Side-chain swaps in an antibody Fv against a TusE/DsrC/DsvC family protein

The target is a TusE/DsrC/DsvC family sulfur relay protein from Pseudomonadota.

Target sequence: MNIALITQPAAGDISDWFDADGFFAEPPLWERQVAVRIALEEGIPVLTPKHWEVIDHVRSHYFALGSLPVMRLICRATGLDRHKAHKLFSSGKILWRVAGLPNPGGEAAAYMN

Starting Fv, with VH and VL each numbered sequentially: VH: EVQLVQSGAEVKKPGSSVKVSCKASGYNLTYDDIHWVRQAPGQGLEWIGEIFPNYGKAKYNQKFKDRATLTVDKSTSTAYMELSSLRSEDTAVYYCARLDDRDPDEKLDVWGQGTLVTVSS VL: DIQMTQSPSSVSASVGDRVTITCKASQSIFFFLAWYQQKPGKSPKLLIYKAGNLQSGVPSRFSDSGSGTDFTLTISSLQPEDFATYFCQQDFSSPWTFGGGTKVEIK

Folding the sequences together gives this model.
Amino acid sequence: MNIALITQPAAGDISDWFDADGFFAEPPLWERQVAVRIALEEGIPVLTPKHWEVIDHVRSHYFALGSLPVMRLICRATGLDRHKAHKLFSSGKILWRVAGLPNPGGEAAAYMN
Amino acid sequence: EVQLVQSGAEVKKPGSSVKVSCKASGYNLTYDDIHWVRQAPGQGLEWIGEIFPNYGKAKYNQKFKDRATLTVDKSTSTAYMELSSLRSEDTAVYYCARLDDRDPDEKLDVWGQGTLVTVSS
Amino acid sequence: DIQMTQSPSSVSASVGDRVTITCKASQSIFFFLAWYQQKPGKSPKLLIYKAGNLQSGVPSRFSDSGSGTDFTLTISSLQPEDFATYFCQQDFSSPWTFGGGTKVEIK
């Protein structure tokens, strides 16, 4: 999968961007425009500055530690309460997919919404 | 304290290849994405691509994808950009710059000193 | 590709002057814009990232404004060391693209 296939303007299904378990197949191909397209398909038509702050935090946490930060850490880093954080992405899996992060493995995936 | 040190200037003939090195000092390259940007004399900046050392994968500006190859040697903390089938319009200063994957700001805050590549017959 | 259009291409100014440089993106890049300063024979130096965020060590006389497609870099009181070329750059979508540059020269 290359950047041209991901970034081409195409209506419809983005399922080919994800592996069989529903996680982004090629993390290095992710970029901000790809995140916008994934978010749209996940029912998030506008990524606000706070959405981007959460995405950036989740990505930096993953590259530093190899894991998804728990919601409490996300809230502490971004200044959100849990209710507002849930409203931004609806689930941890949607957040992980918009952030373009790879399959976290079966145990971690089981704890996502 | 983080520095990117590039290889020296090169003079090349049309049709040949050049390989520019970019050595990271003072830290482990594993967590950085290395970007390559060039600047023709008196001109603006043009992004060539980036390489993700942790994944061993590169992303290219479509303009260069058939001629550019980005690689990394993690054991020496050195990134490489190879450009083949050189033409006179490839004469430029080639820069490497790093983006720390662990920094949510995603900024190119450290640049190498540049490597002049001159392509002439 | 997202085209970045900078204006003016050059500015003649004196020490103490307020200088403004504009950068326009061919489509929305939200706030994913950076500004660089480059002196002859030197590599670019990051000034501002994610529109509005001043890089560590950059003087507070540098600021920017804008979002979406229209952005402005301001030097509030030009100093002798500020005579250089300035570039904007978007990091929203590959390929990352730069403006054509604005040369700030002594009047």

All the structures and binding outcomes here come from computation, and none has been measured.

Trial 1 swaps VH Arg102 to Trp, which is predicted to be severely damaging. In the starting design, this CDR-H3 arginine lies against Phe63 and Ala64 on a target helix. With tryptophan, the model finds no reliable placement for the antibody. A rigid double ring may be a poor substitute for arginine's slim, flexible chain. The starting design remains the incumbent, the one to beat.

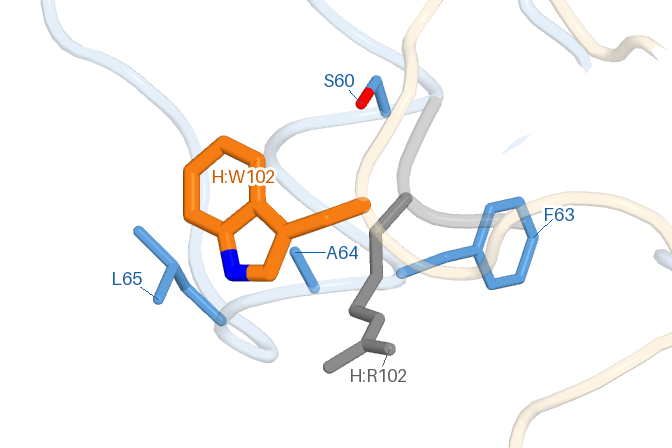
VH Arg102 to Trp, with the old side chain in gray, the new one in orange, and target Ser60, Phe63, Ala64 and Leu65 in blue. Here and below, any dashes link polar atoms that lie close in one sampled model; the description keeps to bonds found in a majority of the models.

Trial 2 combines VH Arg102 to Ala with VL Phe30 to Lys, and ranks far lower than the incumbent. Alanine removes most of the chain that meets target Phe63 and Ala64, while lysine puts a charge where a CDR-L1 ring covers target Val36. Either could cost nonpolar contact, but the modelled complex is too uncertain to show which matters.

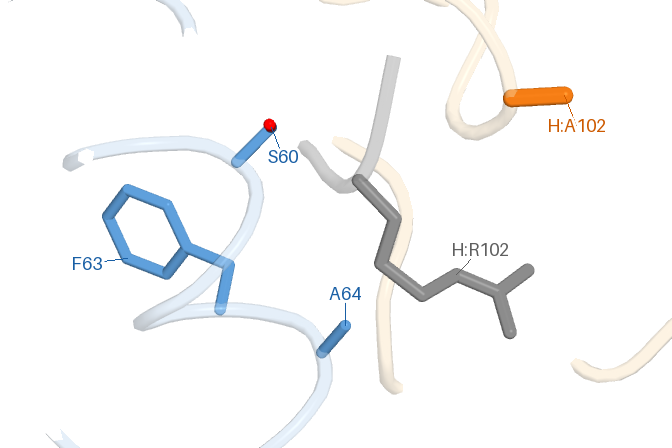
VH Arg102 to Ala, overlaid on the earlier design's pose, near target Ser60, Phe63 and Ala64.

In trial 3, VH Arg102 to Asn is predicted to destabilize the complex greatly. No dependable binding arrangement emerges. Asparagine is polar but short and uncharged, and may not reach target Phe63 and Ala64. Since both a bulkier and a shorter residue fare badly, the position seems to need arginine's reach and flexibility, or perhaps its charge.

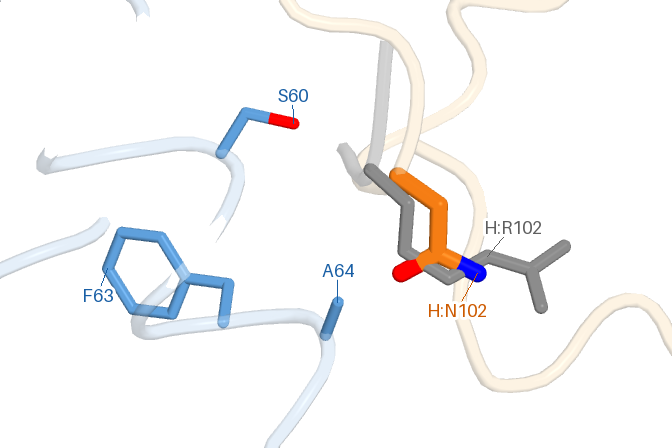
VH Arg102 to Asn beside target Ser60, Phe63 and Ala64.

Trial 4 makes two CDR-L3 swaps, VL Ser93 to His and VL Ser94 to Lys, which together are predicted to be neutral. Histidine keeps serine's hydrogen bonds to target Glu31 and Gln33 and still rests against Gln33. Lysine loses a side-chain hydrogen bond to Glu31 but retains the backbone one, and forms no salt bridge despite its opposite charge. The contacts are largely preserved, and the incumbent stays.

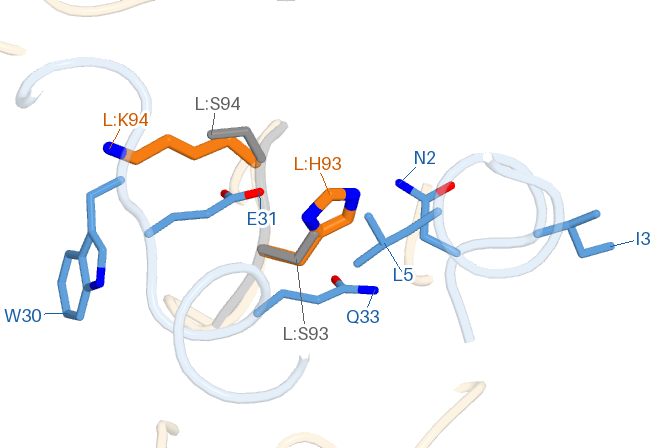
VL Ser93 to His and Ser94 to Lys, with target residues including Trp30, Glu31 and Gln33.

Trial 5 pairs VH Lys57 to Trp with VL Ser93 to Lys, and is predicted to be very harmful. VH Lys57, in CDR-H2, only grazes target Glu26 and Pro28, while VL Ser93 hydrogen bonds to target Glu31 and Gln33. The variant cannot be placed with confidence, so crowding by tryptophan and disruption of those bonds are both just possibilities.

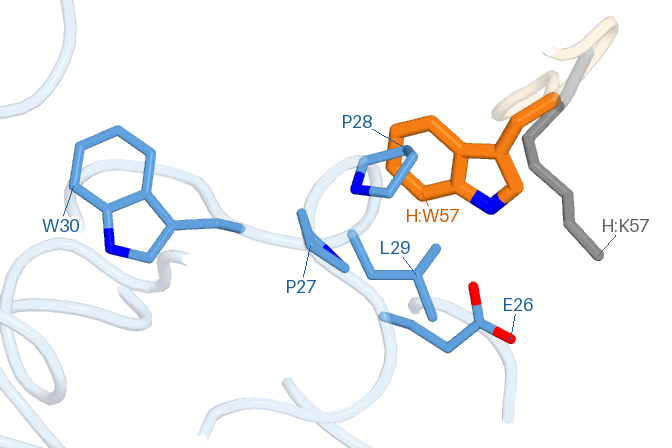
VH Lys57 to Trp, overlaid on the earlier design's pose, near target Glu26 through Trp30.

Trial 6, VH Tyr55 to Asn with VH Pro104 to Arg, ranks far lower. The CDR-H2 tyrosine nestles against target Pro27, Pro28 and Phe63, and the CDR-H3 proline meets target Asp56 and Ser60. The new contacts cannot be read reliably. Asparagine gives up a broad aromatic face and arginine may loosen a loop that proline stiffens, so either could be responsible.

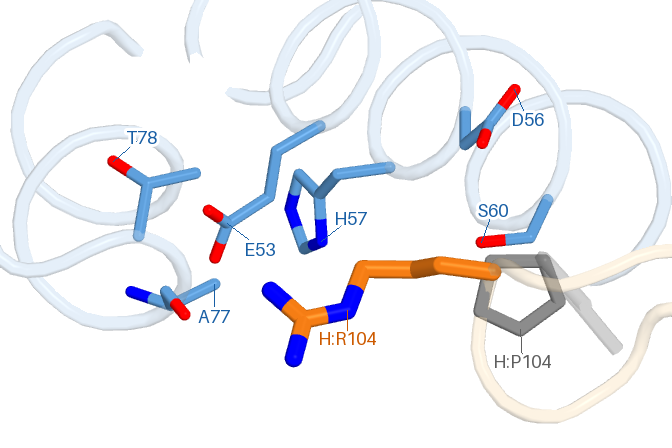
VH Pro104 to Arg, overlaid on the earlier design's pose, with target residues including Asp56, His57 and Ser60.

Trial 7 swaps VH Tyr55 to Ser and VL Ser93 to His. The pair is predicted to be strongly deleterious, and leaves the binding geometry unresolved. Serine is probably too small to cover target Pro27, Pro28 and Phe63. Because VL His93 keeps its hydrogen bonds in trial 4, suspicion falls on losing the tyrosine, although neither swap is tested alone.

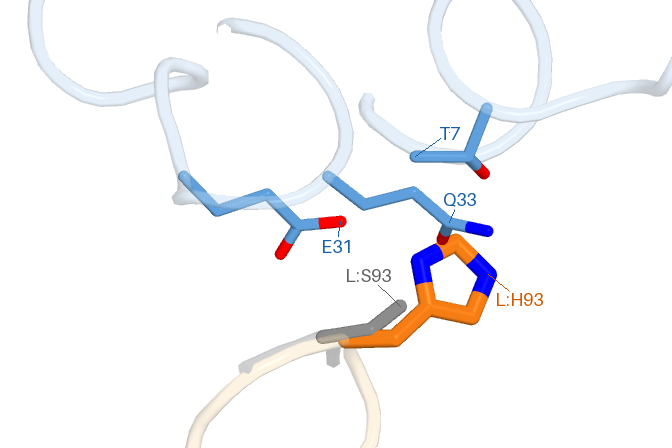
VL Ser93 to His, overlaid on the earlier design's pose, near target Thr7, Glu31 and Gln33.

In trial 8, VH Asp101 to Leu is predicted to be highly advantageous. This CDR-H3 position touches target Phe63 both before and after, but the chemistry differs. A carboxylate is costly to pull out of water and press against a nonpolar ring, whereas leucine's hydrocarbon suits that setting, which probably explains the gain. Elsewhere, VH Pro104 now reaches target His57, and VL Phe30 reaches target Trp52. This variant becomes the incumbent.

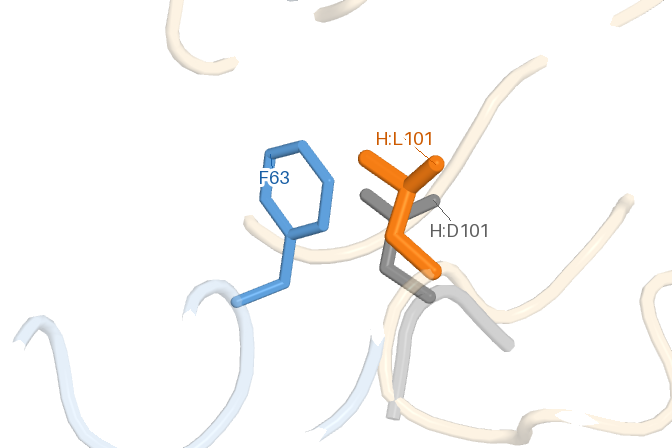
VH Asp101 to Leu beside target Phe63.

Trial 9 brings together VH Arg102 to Asp and VL Phe30 to Lys, and ranks lower than the new incumbent. Aspartate lets go of target Phe63 and Ala64, while lysine loses target Trp52 and only brushes Val36. The antibody shifts: VH Phe52 moves from target Pro28 to Phe63, VH Tyr31 and Asn54 pick up target Ala64, and VH Lys59 and Pro104 lose their links to target Glu31 and Asp56, respectively. The new contacts apparently do not repay the losses.

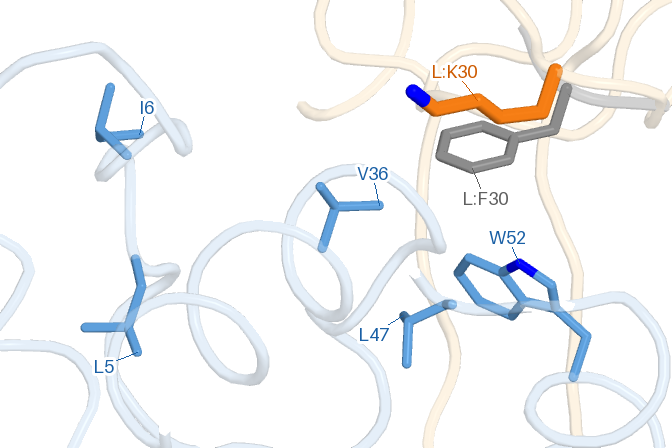
VL Phe30 to Lys, with target residues including Val36, Leu47 and Trp52.

Trial 10 changes VL Lys50 to Asn, a swap predicted to destabilize the complex. This CDR-L2 lysine forms a salt bridge with target Asp56 but also sits near the like charge of target Arg32. Asparagine makes no lasting contact with the target. Although VH Glu106 now leans on target Arg32 and VL Asp91 forms a salt bridge with it, the original bridge seems worth more than these gains and the relief from repulsion. Lysine stays.

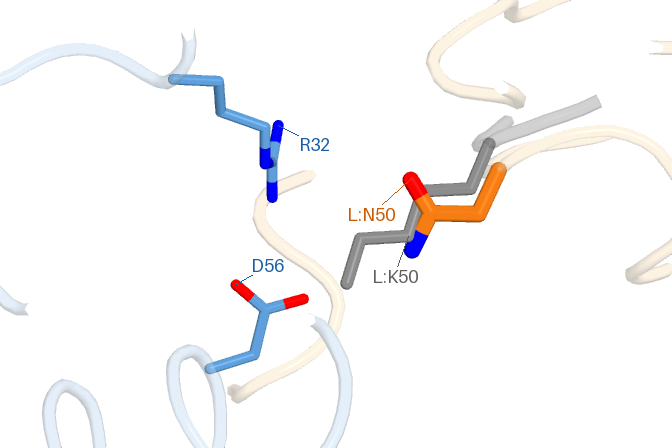
VL Lys50 to Asn near target Arg32 and Asp56.

Trial 11, VH Tyr31 to Gln with VH Lys59 to Phe, is predicted to be severely damaging. The CDR-H1 tyrosine only skims target Phe63. The CDR-H2 lysine does much more, hydrogen bonding to the backbone of target Pro28 and Trp30, touching Leu29 and forming a salt bridge with Glu31. Phenylalanine's side chain can make none of those polar bonds. That is a plausible cause, but the swaps come together and yield no trustworthy structure.

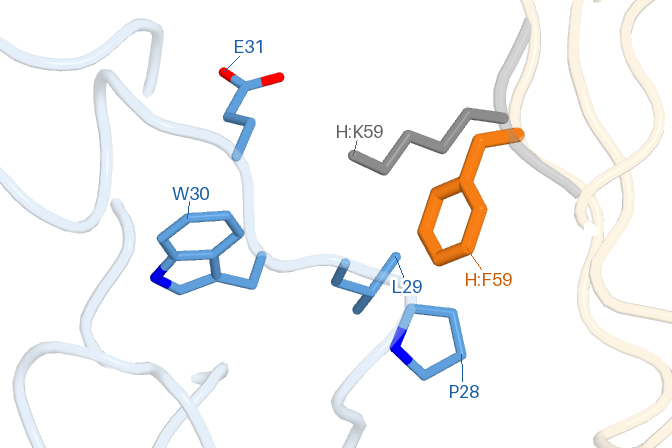
VH Lys59 to Phe, overlaid on the earlier design's pose, near target Pro28 through Glu31.

Trial 12 swaps VH Lys57 to Tyr and VH Lys59 to Tyr, and the variant ranks far lower. In the incumbent, these lysines pair with target Glu26 and Glu31, respectively. The model cannot settle where the variant sits. Tyrosine can donate a hydrogen bond, but this acidic stretch appears to prefer flexible, positively charged partners.

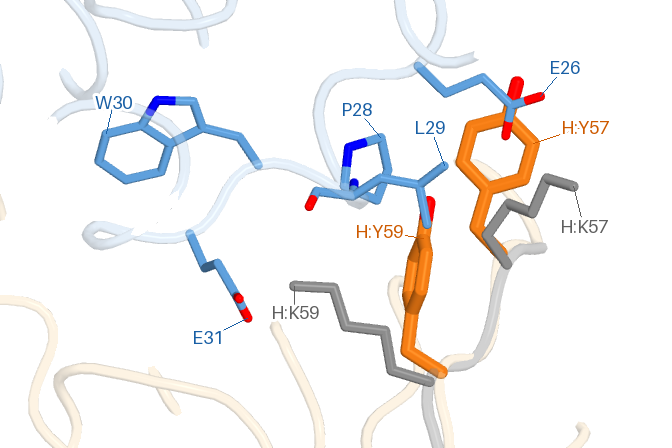
VH Lys57 to Tyr and Lys59 to Tyr, overlaid on the earlier design's pose, with target residues including Glu26, Pro28 and Glu31.

In trial 13, VH Leu101 to Met is predicted to be tolerated, ranking about level with the incumbent. Methionine lies against target Phe63 as leucine does, and VL Asp91 gains a salt bridge and a backbone hydrogen bond with target Arg32. The tie suggests that nonpolar character matters more here than exact shape. Leucine is carried forward.

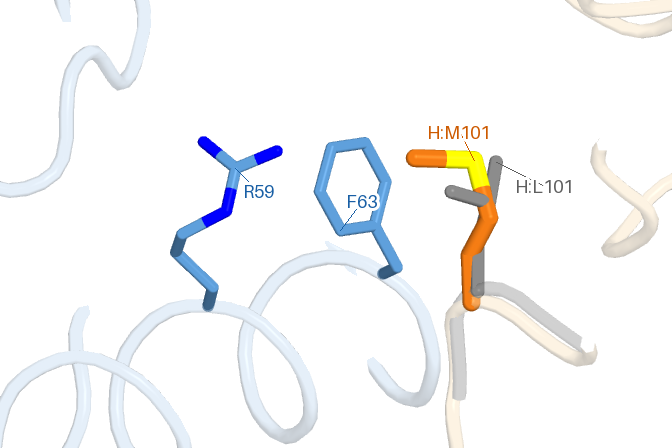
VH Leu101 to Met beside target Arg59 and Phe63.

Trial 14 couples VH Tyr55 to Trp with VL Phe92 to His, and is predicted to be harmful. Tryptophan keeps the contacts with target Pro27, Pro28 and Phe63. In CDR-L3, phenylalanine touches target Arg32, Gln33, Val36 and Trp52, with backbone hydrogen bonds to the first two. Histidine loses those bonds and meets only target Thr7 and Gln33. The smaller, more polar ring may fit poorly, but VH Lys59 also loses target Leu29 and Glu31, and the tryptophan cannot be cleared.

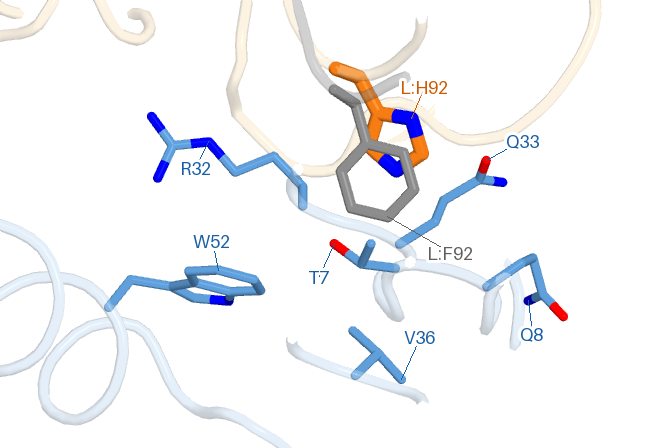
VL Phe92 to His, with target residues including Thr7, Arg32, Gln33, Val36 and Trp52.

Trial 15 combines VH Asp33 to Ser with VL Ser93 to His, and is predicted to be beneficial. In the incumbent, VL Ser93 engages only target Gln33, whereas histidine hydrogen bonds to and rests against both Glu31 and Gln33. VH position 33, in CDR-H1, has no persistent target contact either way, and VH Lys59 loses its salt bridge to target Glu31. The gain could reflect histidine's wider reach, an indirect effect of removing the aspartate, or both. The two swaps pass into the incumbent.

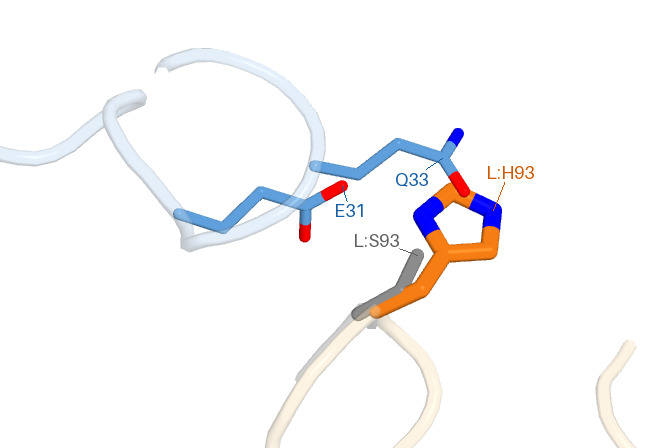
VL Ser93 to His beside target Glu31 and Gln33.

Trial 16 swaps VH Tyr55 to Val and VH Pro104 to Leu, a pair predicted to be strongly deleterious. Leucine preserves proline's contacts with target Asp56, His57 and Ser60, but valine loses target Pro27 and Phe63 and scarcely reaches Pro28. The missing aromatic ring is the likelier cause, though a change in loop stiffness could contribute. Neither swap is kept.

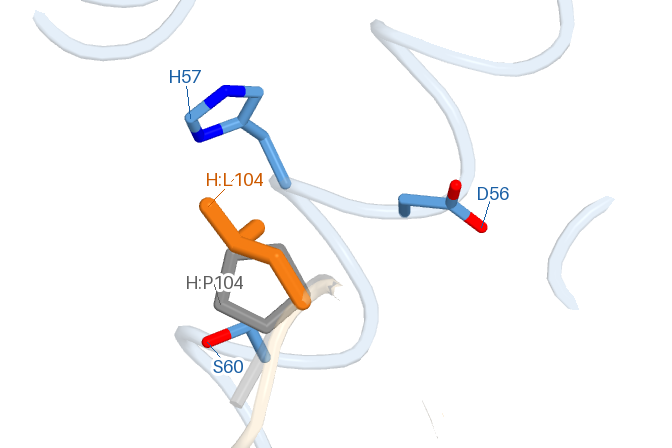
VH Pro104 to Leu beside target Asp56, His57 and Ser60.

The best design overall is the one from trial 15, carrying VH Asp33 to Ser, VH Asp101 to Leu and VL Ser93 to His. It ranks far higher than the start, and its interface is predicted with moderate confidence.

Final Fv: VH: EVQLVQSGAEVKKPGSSVKVSCKASGYNLTYDSIHWVRQAPGQGLEWIGEIFPNYGKAKYNQKFKDRATLTVDKSTSTAYMELSSLRSEDTAVYYCARLDLRDPDEKLDVWGQGTLVTVSS VL: DIQMTQSPSSVSASVGDRVTITCKASQSIFFFLAWYQQKPGKSPKLLIYKAGNLQSGVPSRFSDSGSGTDFTLTISSLQPEDFATYFCQQDFHSPWTFGGGTKVEIK

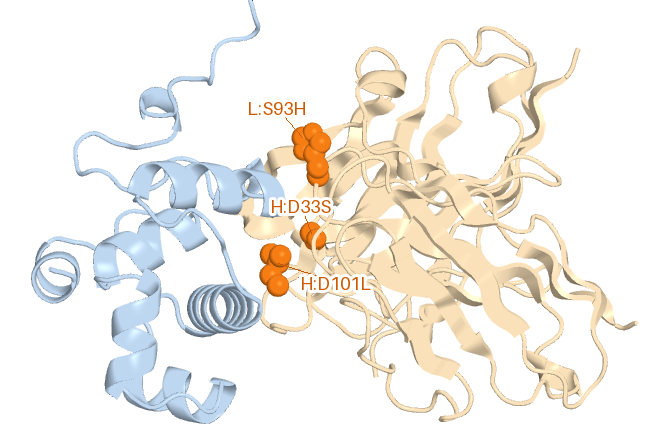
The whole final complex, with the target in pale blue, the binder in pale orange, and the side chains that differ from the start as orange spheres.

Around target Phe63, the predictions favor nonpolar cover: leucine or methionine at VH 101, the long chain of arginine at VH 102, and probably an aromatic ring at VH 55, which joins VH Phe52 against target Pro28. VH Pro104 sits further along the helix that carries Phe63. A second patch, around target Val36, Pro49 and Trp52, is covered by VL Phe30, Phe31 and Phe92, though none of these is tested alone.

For the polar surface, the favored design matches charges and hydrogen bonds. VL Lys50 pairs with target Asp56, VH Lys57 with target Glu26, and the untested VH Glu106 with target Arg32 and Arg59. VH Lys59 holds the target backbone at Pro28 and Trp30, while VL His93 and Ser94 bond to target Glu31, with the histidine favored in combination with VH Ser33.

The predictions argue most directly against aspartate at VH 101, tryptophan or asparagine at VH 102, and asparagine at VL 50. On the weaker evidence of paired swaps, they also disfavor small side chains at VH 55, aromatic rings in place of the VH lysines at 57 and 59, and more polar replacements for VL Phe30 and Phe92.